Biochemist: The target is SlyX protein from Gammaproteobacteria: MSEERFQDLEMKVSFLDDAVNSLNQTVTYQQLQIEELKKQLRHSHKQLIQLKDSTKIQDEHEPPPHY

The starting minibinder is: DDDDDDDDDDDDEKERRLRNLKQIIAIKFEPIIAYWIEQLIELASIAEQLREEAKDGDDEITKAVEKIASSLKKTARKILNVKAALSSIIS

Here is the predicted structure of the unmutated complex.
């Protein structure tokens, strides 16, 4: 008879539903964390590029031509 | 009259309901799992790129990236466990 199998299926589906909810929240949070780190790194690199450009004008043997 | 119909319908109804549940489970969960796998592959690739870009100057970002990379591996194992459970149910 399939009664035991039906109950086993319902229990497994309940587990899957809970896991899907938890994982969806986890993956969404990980996406946001990575996006935030991308922004922080872009900002840090922008600051470094601006500083490097300042010293490049001072340090460059071929000038950025008067630009 | 009613008793005879109820007995036959009950057995057929249980089998039809089981088959419908397996179909609903497959339709619901397989696309979600595929989406998560694709998202984790993409996130792992971005995390590796961020680690490489940050390694010489951004110690705080490097630590955060390593923590996220470890968390992504844990999430991937959980997704693979869910995928295996789904395959067992619908096979």
């Amino acid at each position: 008879m399939s009664e035991e199998r039906f109950q086993d299926l319902e229990m497994k589906v309940s587990f899957l539903d809970d896991a899907v909810n938890s994982l969806n929240q986890t993956v969404t949070y990980q996406q946001l964390q990575i996006e935030e780190l991308k922004k922080q790194l872009r900002h840090s690199h922008k600051q470094l590029i601006q500083l490097k450009d300042s010293t490049k004008i001072q340090d460059e043997h071929e000038p950025p031509p008067h630009y | 009259d009613d008793d005879d119909d109820d007995d036959d319908d009950d057995d057929d109804e249980k089998e039809r309901r089981l088959r419908n549940l397996k179909q609903i489970i497959a339709i619901k969960f397989e696309p979600i799992i595929a989406y998560w796998i694709e998202q984790l592959i993409e996130l792992a690739s971005i995390a590796e790129q961020l680690r490489e870009e940050a390694k010489d100057g951004d110690d705080e970002i490097t630590k955060a990236v390593e923590k996220i990379a470890s968390s992504l591996k844990k999430t991937a194992r959980k997704i693979l466990n869910v995928k295996a459970a789904l395959s067992s149910i619908i096979s």

Structural biologist: All structures and binding changes here are computed by a model, not measured.

Biochemist: Does F29L with T75E compromise the starting binder's predicted binding?

Structural biologist: Yes, severely. Originally, F29 covers target L16, D17 and V20, and T75 hydrogen-bonds to target Q30. The variant cannot be placed reliably, perhaps because leucine covers less surface or glutamate crowds a polar contact.

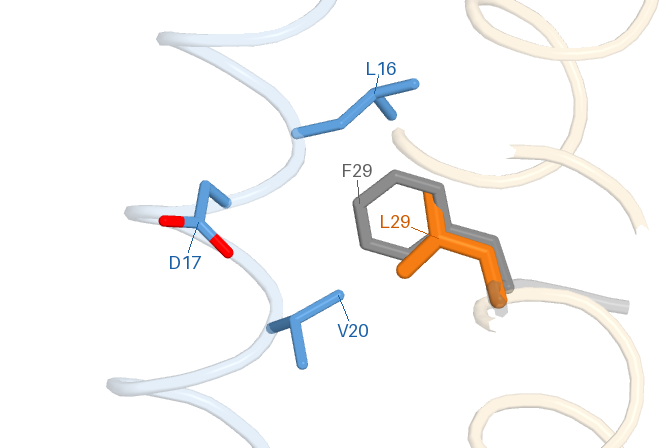
F29L overlaid on the earlier pose near target L16, D17 and V20, with the old side chain gray, the new orange and the target blue. In every panel, a dashed line is a polar contact in that particular model; only those that persist from model to model count as bonds in the text.

Biochemist: Does the V65P, I68M variant hold the target more tightly?

Structural biologist: Seemingly not; its predicted grip loosens. M68 keeps isoleucine's contacts with target Q33, I34 and L37 and adds Q30. Position 65 only grazes L37 either way, but proline may distort the binder's second helix.

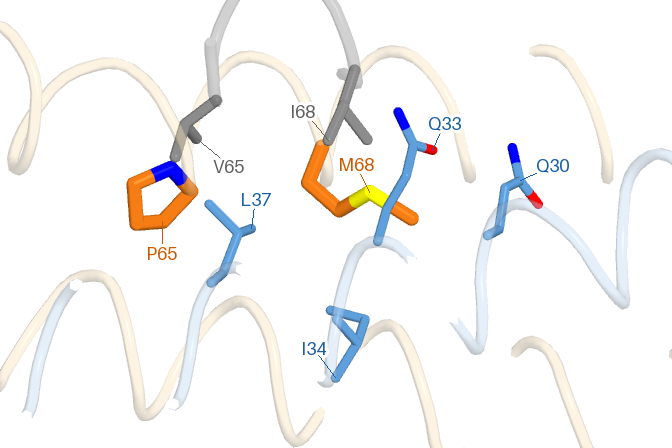
V65P and I68M beside target Q30, Q33, I34 and L37.

Biochemist: True or false: K22D with I46F would outperform the running best, still the starting design.

Structural biologist: False, it is predicted to underperform. D22 removes a like charge near target R5 but finds no steady partner. F46 only skims target I34 and K38, where isoleucine nestled, and the binder shifts, suggesting the ring fits poorly.

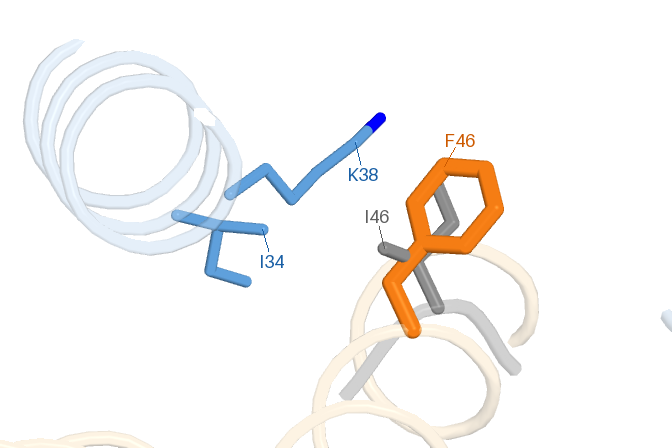
I46F beside target I34 and K38.

Biochemist: Would the binder bind better or worse after Y35H and L72K?

Structural biologist: Much worse, the model predicts, with no dependable arrangement. Y35 only brushed target Q31, while L72 lay against Q30. Burying lysine's charge there could be costly, though histidine may contribute.

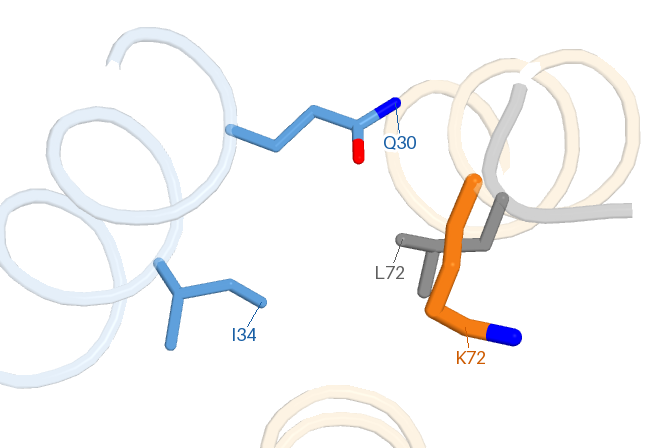
L72K near target Q30 and I34.

Biochemist: Do S71A and T75A compromise binding?

Structural biologist: Yes, the predicted loss is large and the docking uncertain. Both original residues hydrogen-bond with target Q30, S71 through a backbone contact. Alanines lack hydroxyls, so this polar anchor probably matters.

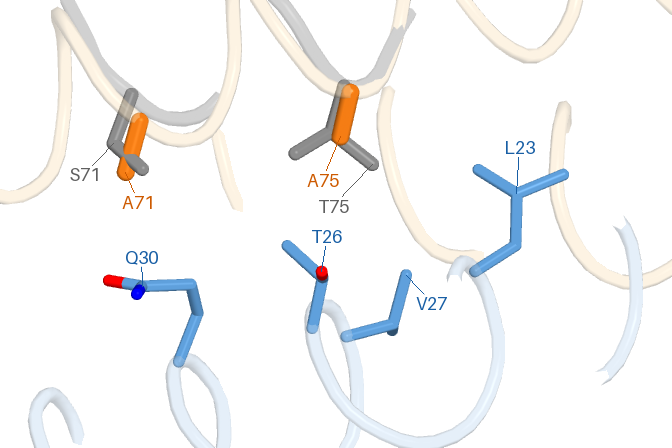
S71A and T75A near target L23, T26, V27 and Q30.

Biochemist: Does the I46T, S71R variant hold on more tightly?

Structural biologist: Seemingly not; its modelled grip loosens drastically, leaving no trustworthy placement. Threonine offers target I34 and K38 less nonpolar surface, and arginine may be too large for serine's place beside Q30.

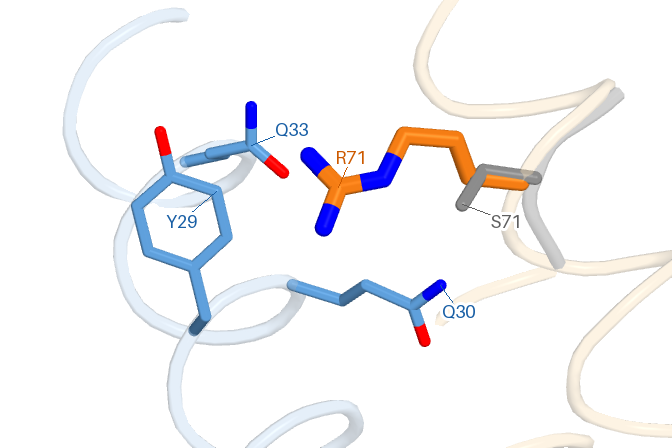
S71R overlaid on the earlier pose near target Y29, Q30 and Q33.

Biochemist: True or false: Q39Y with K78W would beat the running best.

Structural biologist: False, it is predicted to fall far short, without a convincing complex. Q39 hydrogen-bonded to target Q31, and K78 rested against L23. Rigid rings may not fit where those flexible chains did.

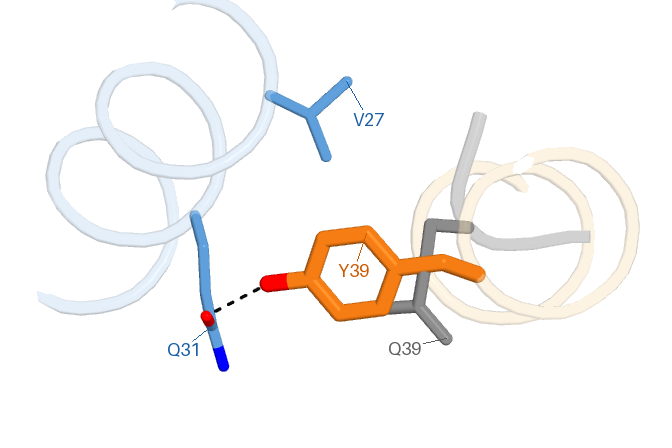
Q39Y near target V27 and Q31.

Biochemist: Better or worse after L43M and I68Q?

Structural biologist: Better, by prediction, so this becomes the running best. M43 retains leucine's contacts with target Q30, Q31 and I34, while Q68 keeps only Q33. Elsewhere, binder Y35 gains a hydrogen bond to target Q31, and binder L50 and V82 reach L37 and L23. Flexible methionine may let the helices settle, but neither substitution is isolated.

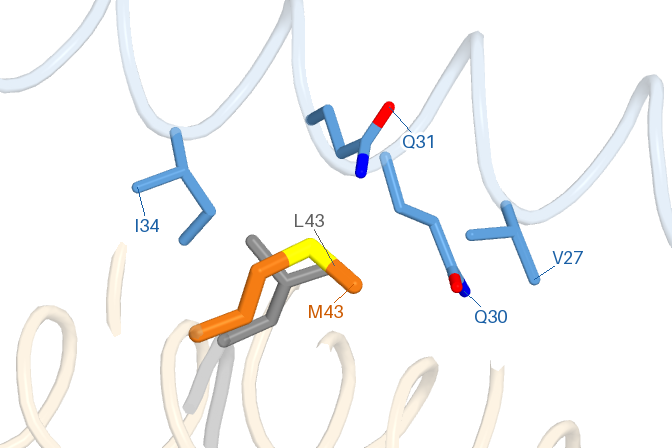
L43M among target V27, Q30, Q31 and I34.

Biochemist: Do M43N and E53L compromise binding relative to that new running best?

Structural biologist: Yes, predicted binding weakens. N43 keeps target I34 but loses Q30 and Q31, while position 53 touches L41 either way. Shorter asparagine may underfill the site in this design.

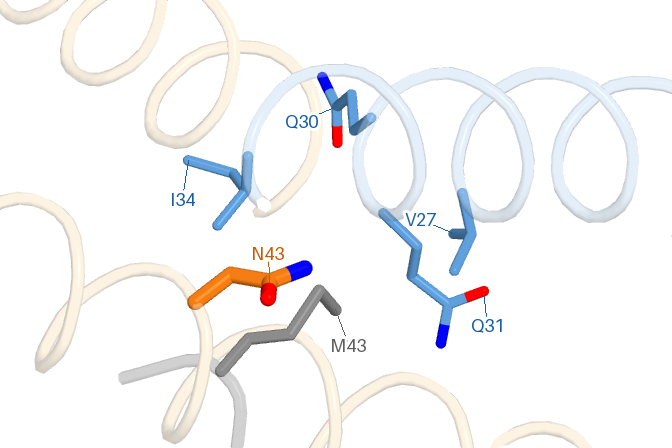
M43N near target V27, Q30, Q31 and I34.

Biochemist: Does the L21S, K28L variant grip more tightly?

Structural biologist: Seemingly not; its predicted grip stays similar. S21 largely gives up target L9, and L28 loses the salt bridge to D17. Binder K22 now meets L9, possibly compensating. Neither substitution is kept.

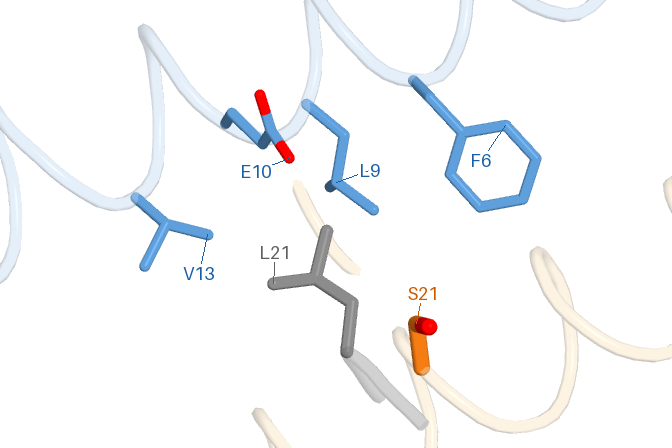
L21S near target F6, L9, E10 and V13.

Biochemist: True or false: E53L with K78S would outperform the running best.

Structural biologist: False, the model has them tied, so neither stays. Positions 53 and 78 still touch target L41 and L23, respectively, and binder A54 also reaches L41. This hints that M43N drove the earlier loss alongside E53L.

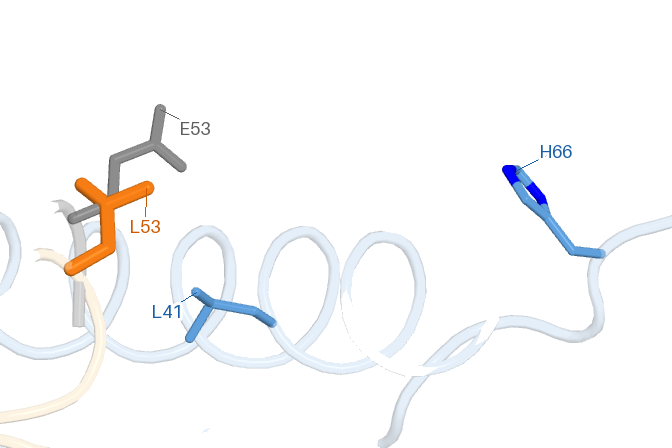
E53L near target L41 and H66.

Biochemist: Better or worse after I32Q and L50M?

Structural biologist: Neither; binding is expected to be similar, and the running best stands. Q32 trades nonpolar contact with target V20 for a hydrogen bond to N24. M50 adds I34 and L41 to L37 and K38, but contacts with target V13 and L23 are lost elsewhere, perhaps cancelling any gain.

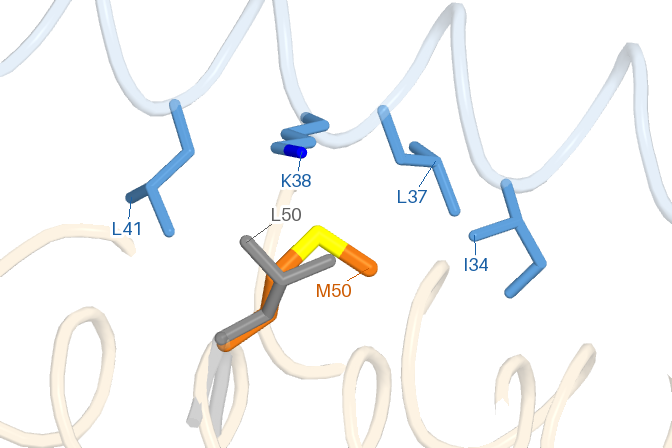
L50M among target I34, L37, K38 and L41.

Biochemist: Do V82R and L86F compromise binding?

Structural biologist: Yes, heavily, in a prediction that finds no reliable docking. V82 and L86 sat against target L23 and L16. That greasy stretch probably resists a charge, a bulkier ring, or both.

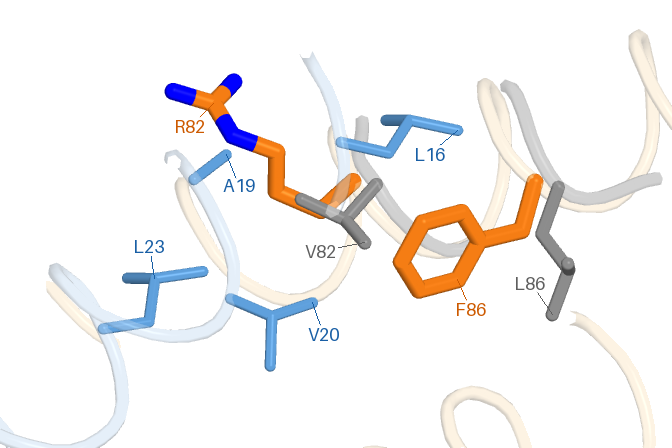
V82R and L86F near target L16, A19, V20 and L23.

Biochemist: Does the W36L, K78R variant hold on more tightly?

Structural biologist: Seemingly yes; predicted binding improves, and both substitutions join the running best. L36 keeps target L23 and V27 while giving up V20 and N24. R78 stays against L23 and adds a hydrogen bond to S22. Arginine's reach may help, or leucine may fit more easily than tryptophan; their effects cannot be separated.

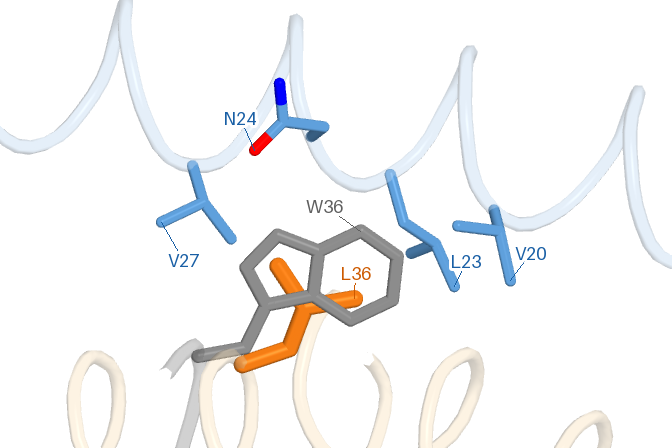
W36L beside target V20, L23, N24 and V27.

Biochemist: True or false: adding M43N and A64S would outperform that design.

Structural biologist: False, a tie is predicted, so neither is adopted. This time N43 touches target Q31 and I34 and hydrogen-bonds to V27's backbone, while S64 keeps alanine's contact with L37. Asparagine's cost apparently depends on its surroundings.

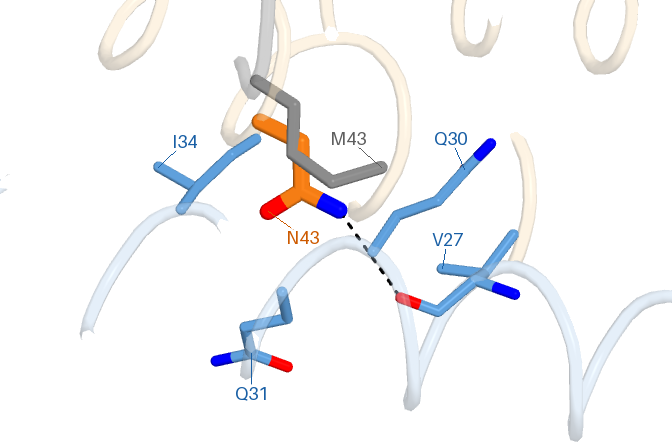
M43N beside target V27, Q30, Q31 and I34.

Biochemist: Better or worse after K14R and A85R?

Structural biologist: Neither; modelled binding is similar, and nothing carries forward. Position 14 moves from target S2 to M1, hydrogen-bonding to its backbone, while 85 still only skirts L16. Both seem peripheral.

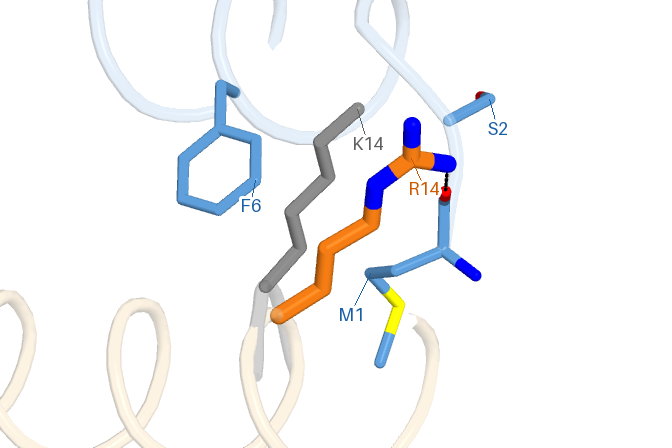
K14R near target M1, S2 and F6.

Biochemist: Do R78L and V82L compromise binding?

Structural biologist: No, they are predicted to match the running best, which stays. L78 keeps target L23 but loses the S22 bond. L82 leaves L23 for F15, L16, A19 and V20, and that broader nonpolar contact may offset the loss.

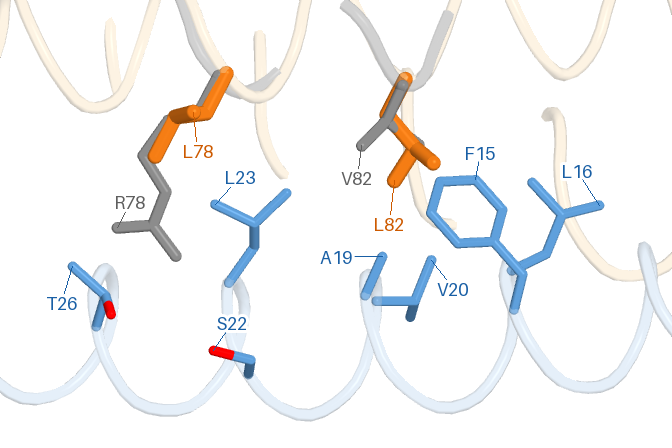
R78L and V82L along target F15, L16, A19, V20, S22 and L23.

Biochemist: Does the K14D, L50Q variant grip more tightly?

Structural biologist: Seemingly not; the computed grip is similar, so neither is kept. D14 hydrogen-bonds to target S2 and reaches F6. Q50 swaps target K38 for L41 and a bond to I34's backbone. Lost contacts with target Q33, Q40 and S44 may balance these gains.

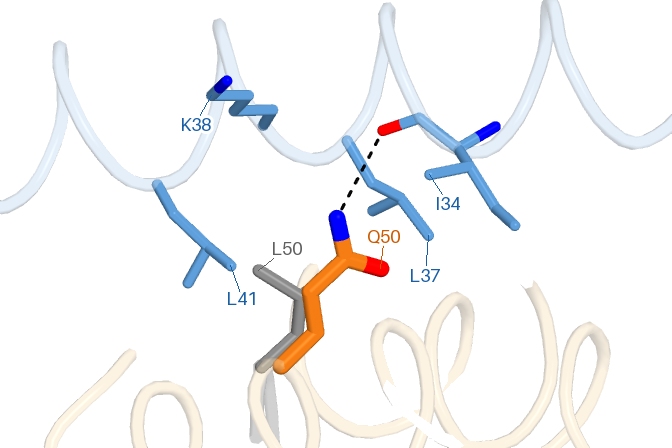
L50Q near target I34, L37, K38 and L41.

Biochemist: Which design is best overall?

Structural biologist: The one carrying W36L, L43M, I68Q and K78R, predicted to bind far better than the start: DDDDDDDDDDDDEKERRLRNLKQIIAIKFEPIIAYLIEQLIEMASIAEQLREEAKDGDDEITKAVEKQASSLKKTARRILNVKAALSSIIS

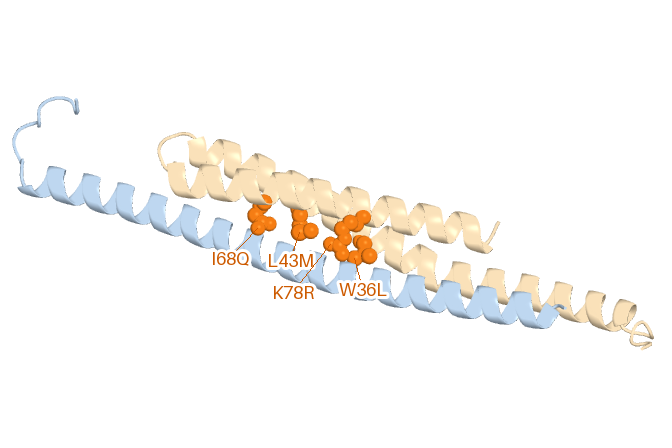
The final complex, with the target pale blue, the binder pale orange and substituted side chains as orange spheres.

Biochemist: What does this target want from a binder?

Structural biologist: The predictions favor two helices covering its long nonpolar stripe. Binder I25, F29, L36, M43, I46, V82 and L86 supply hydrophobic contacts from target L9 to I34, with moderate size apparently suiting 36, 46 and 82. Polar partners complete the fit: small hydroxyl-bearing S71 and T75 at target Q30, with L72 alongside, Q39 at Q31, and R78 at S22. Binder positions 14, 21, 28, 50 and 53 look more forgiving.

The predictions argue against proline within the second helix, charges at 72 or 82, new aromatic rings at 39, 46, 78 or 86, and disturbing the Q30 hydrogen bonds. Because substitutions came in pairs, each warning is an inference. Extra contacts alone do not guarantee better predicted binding.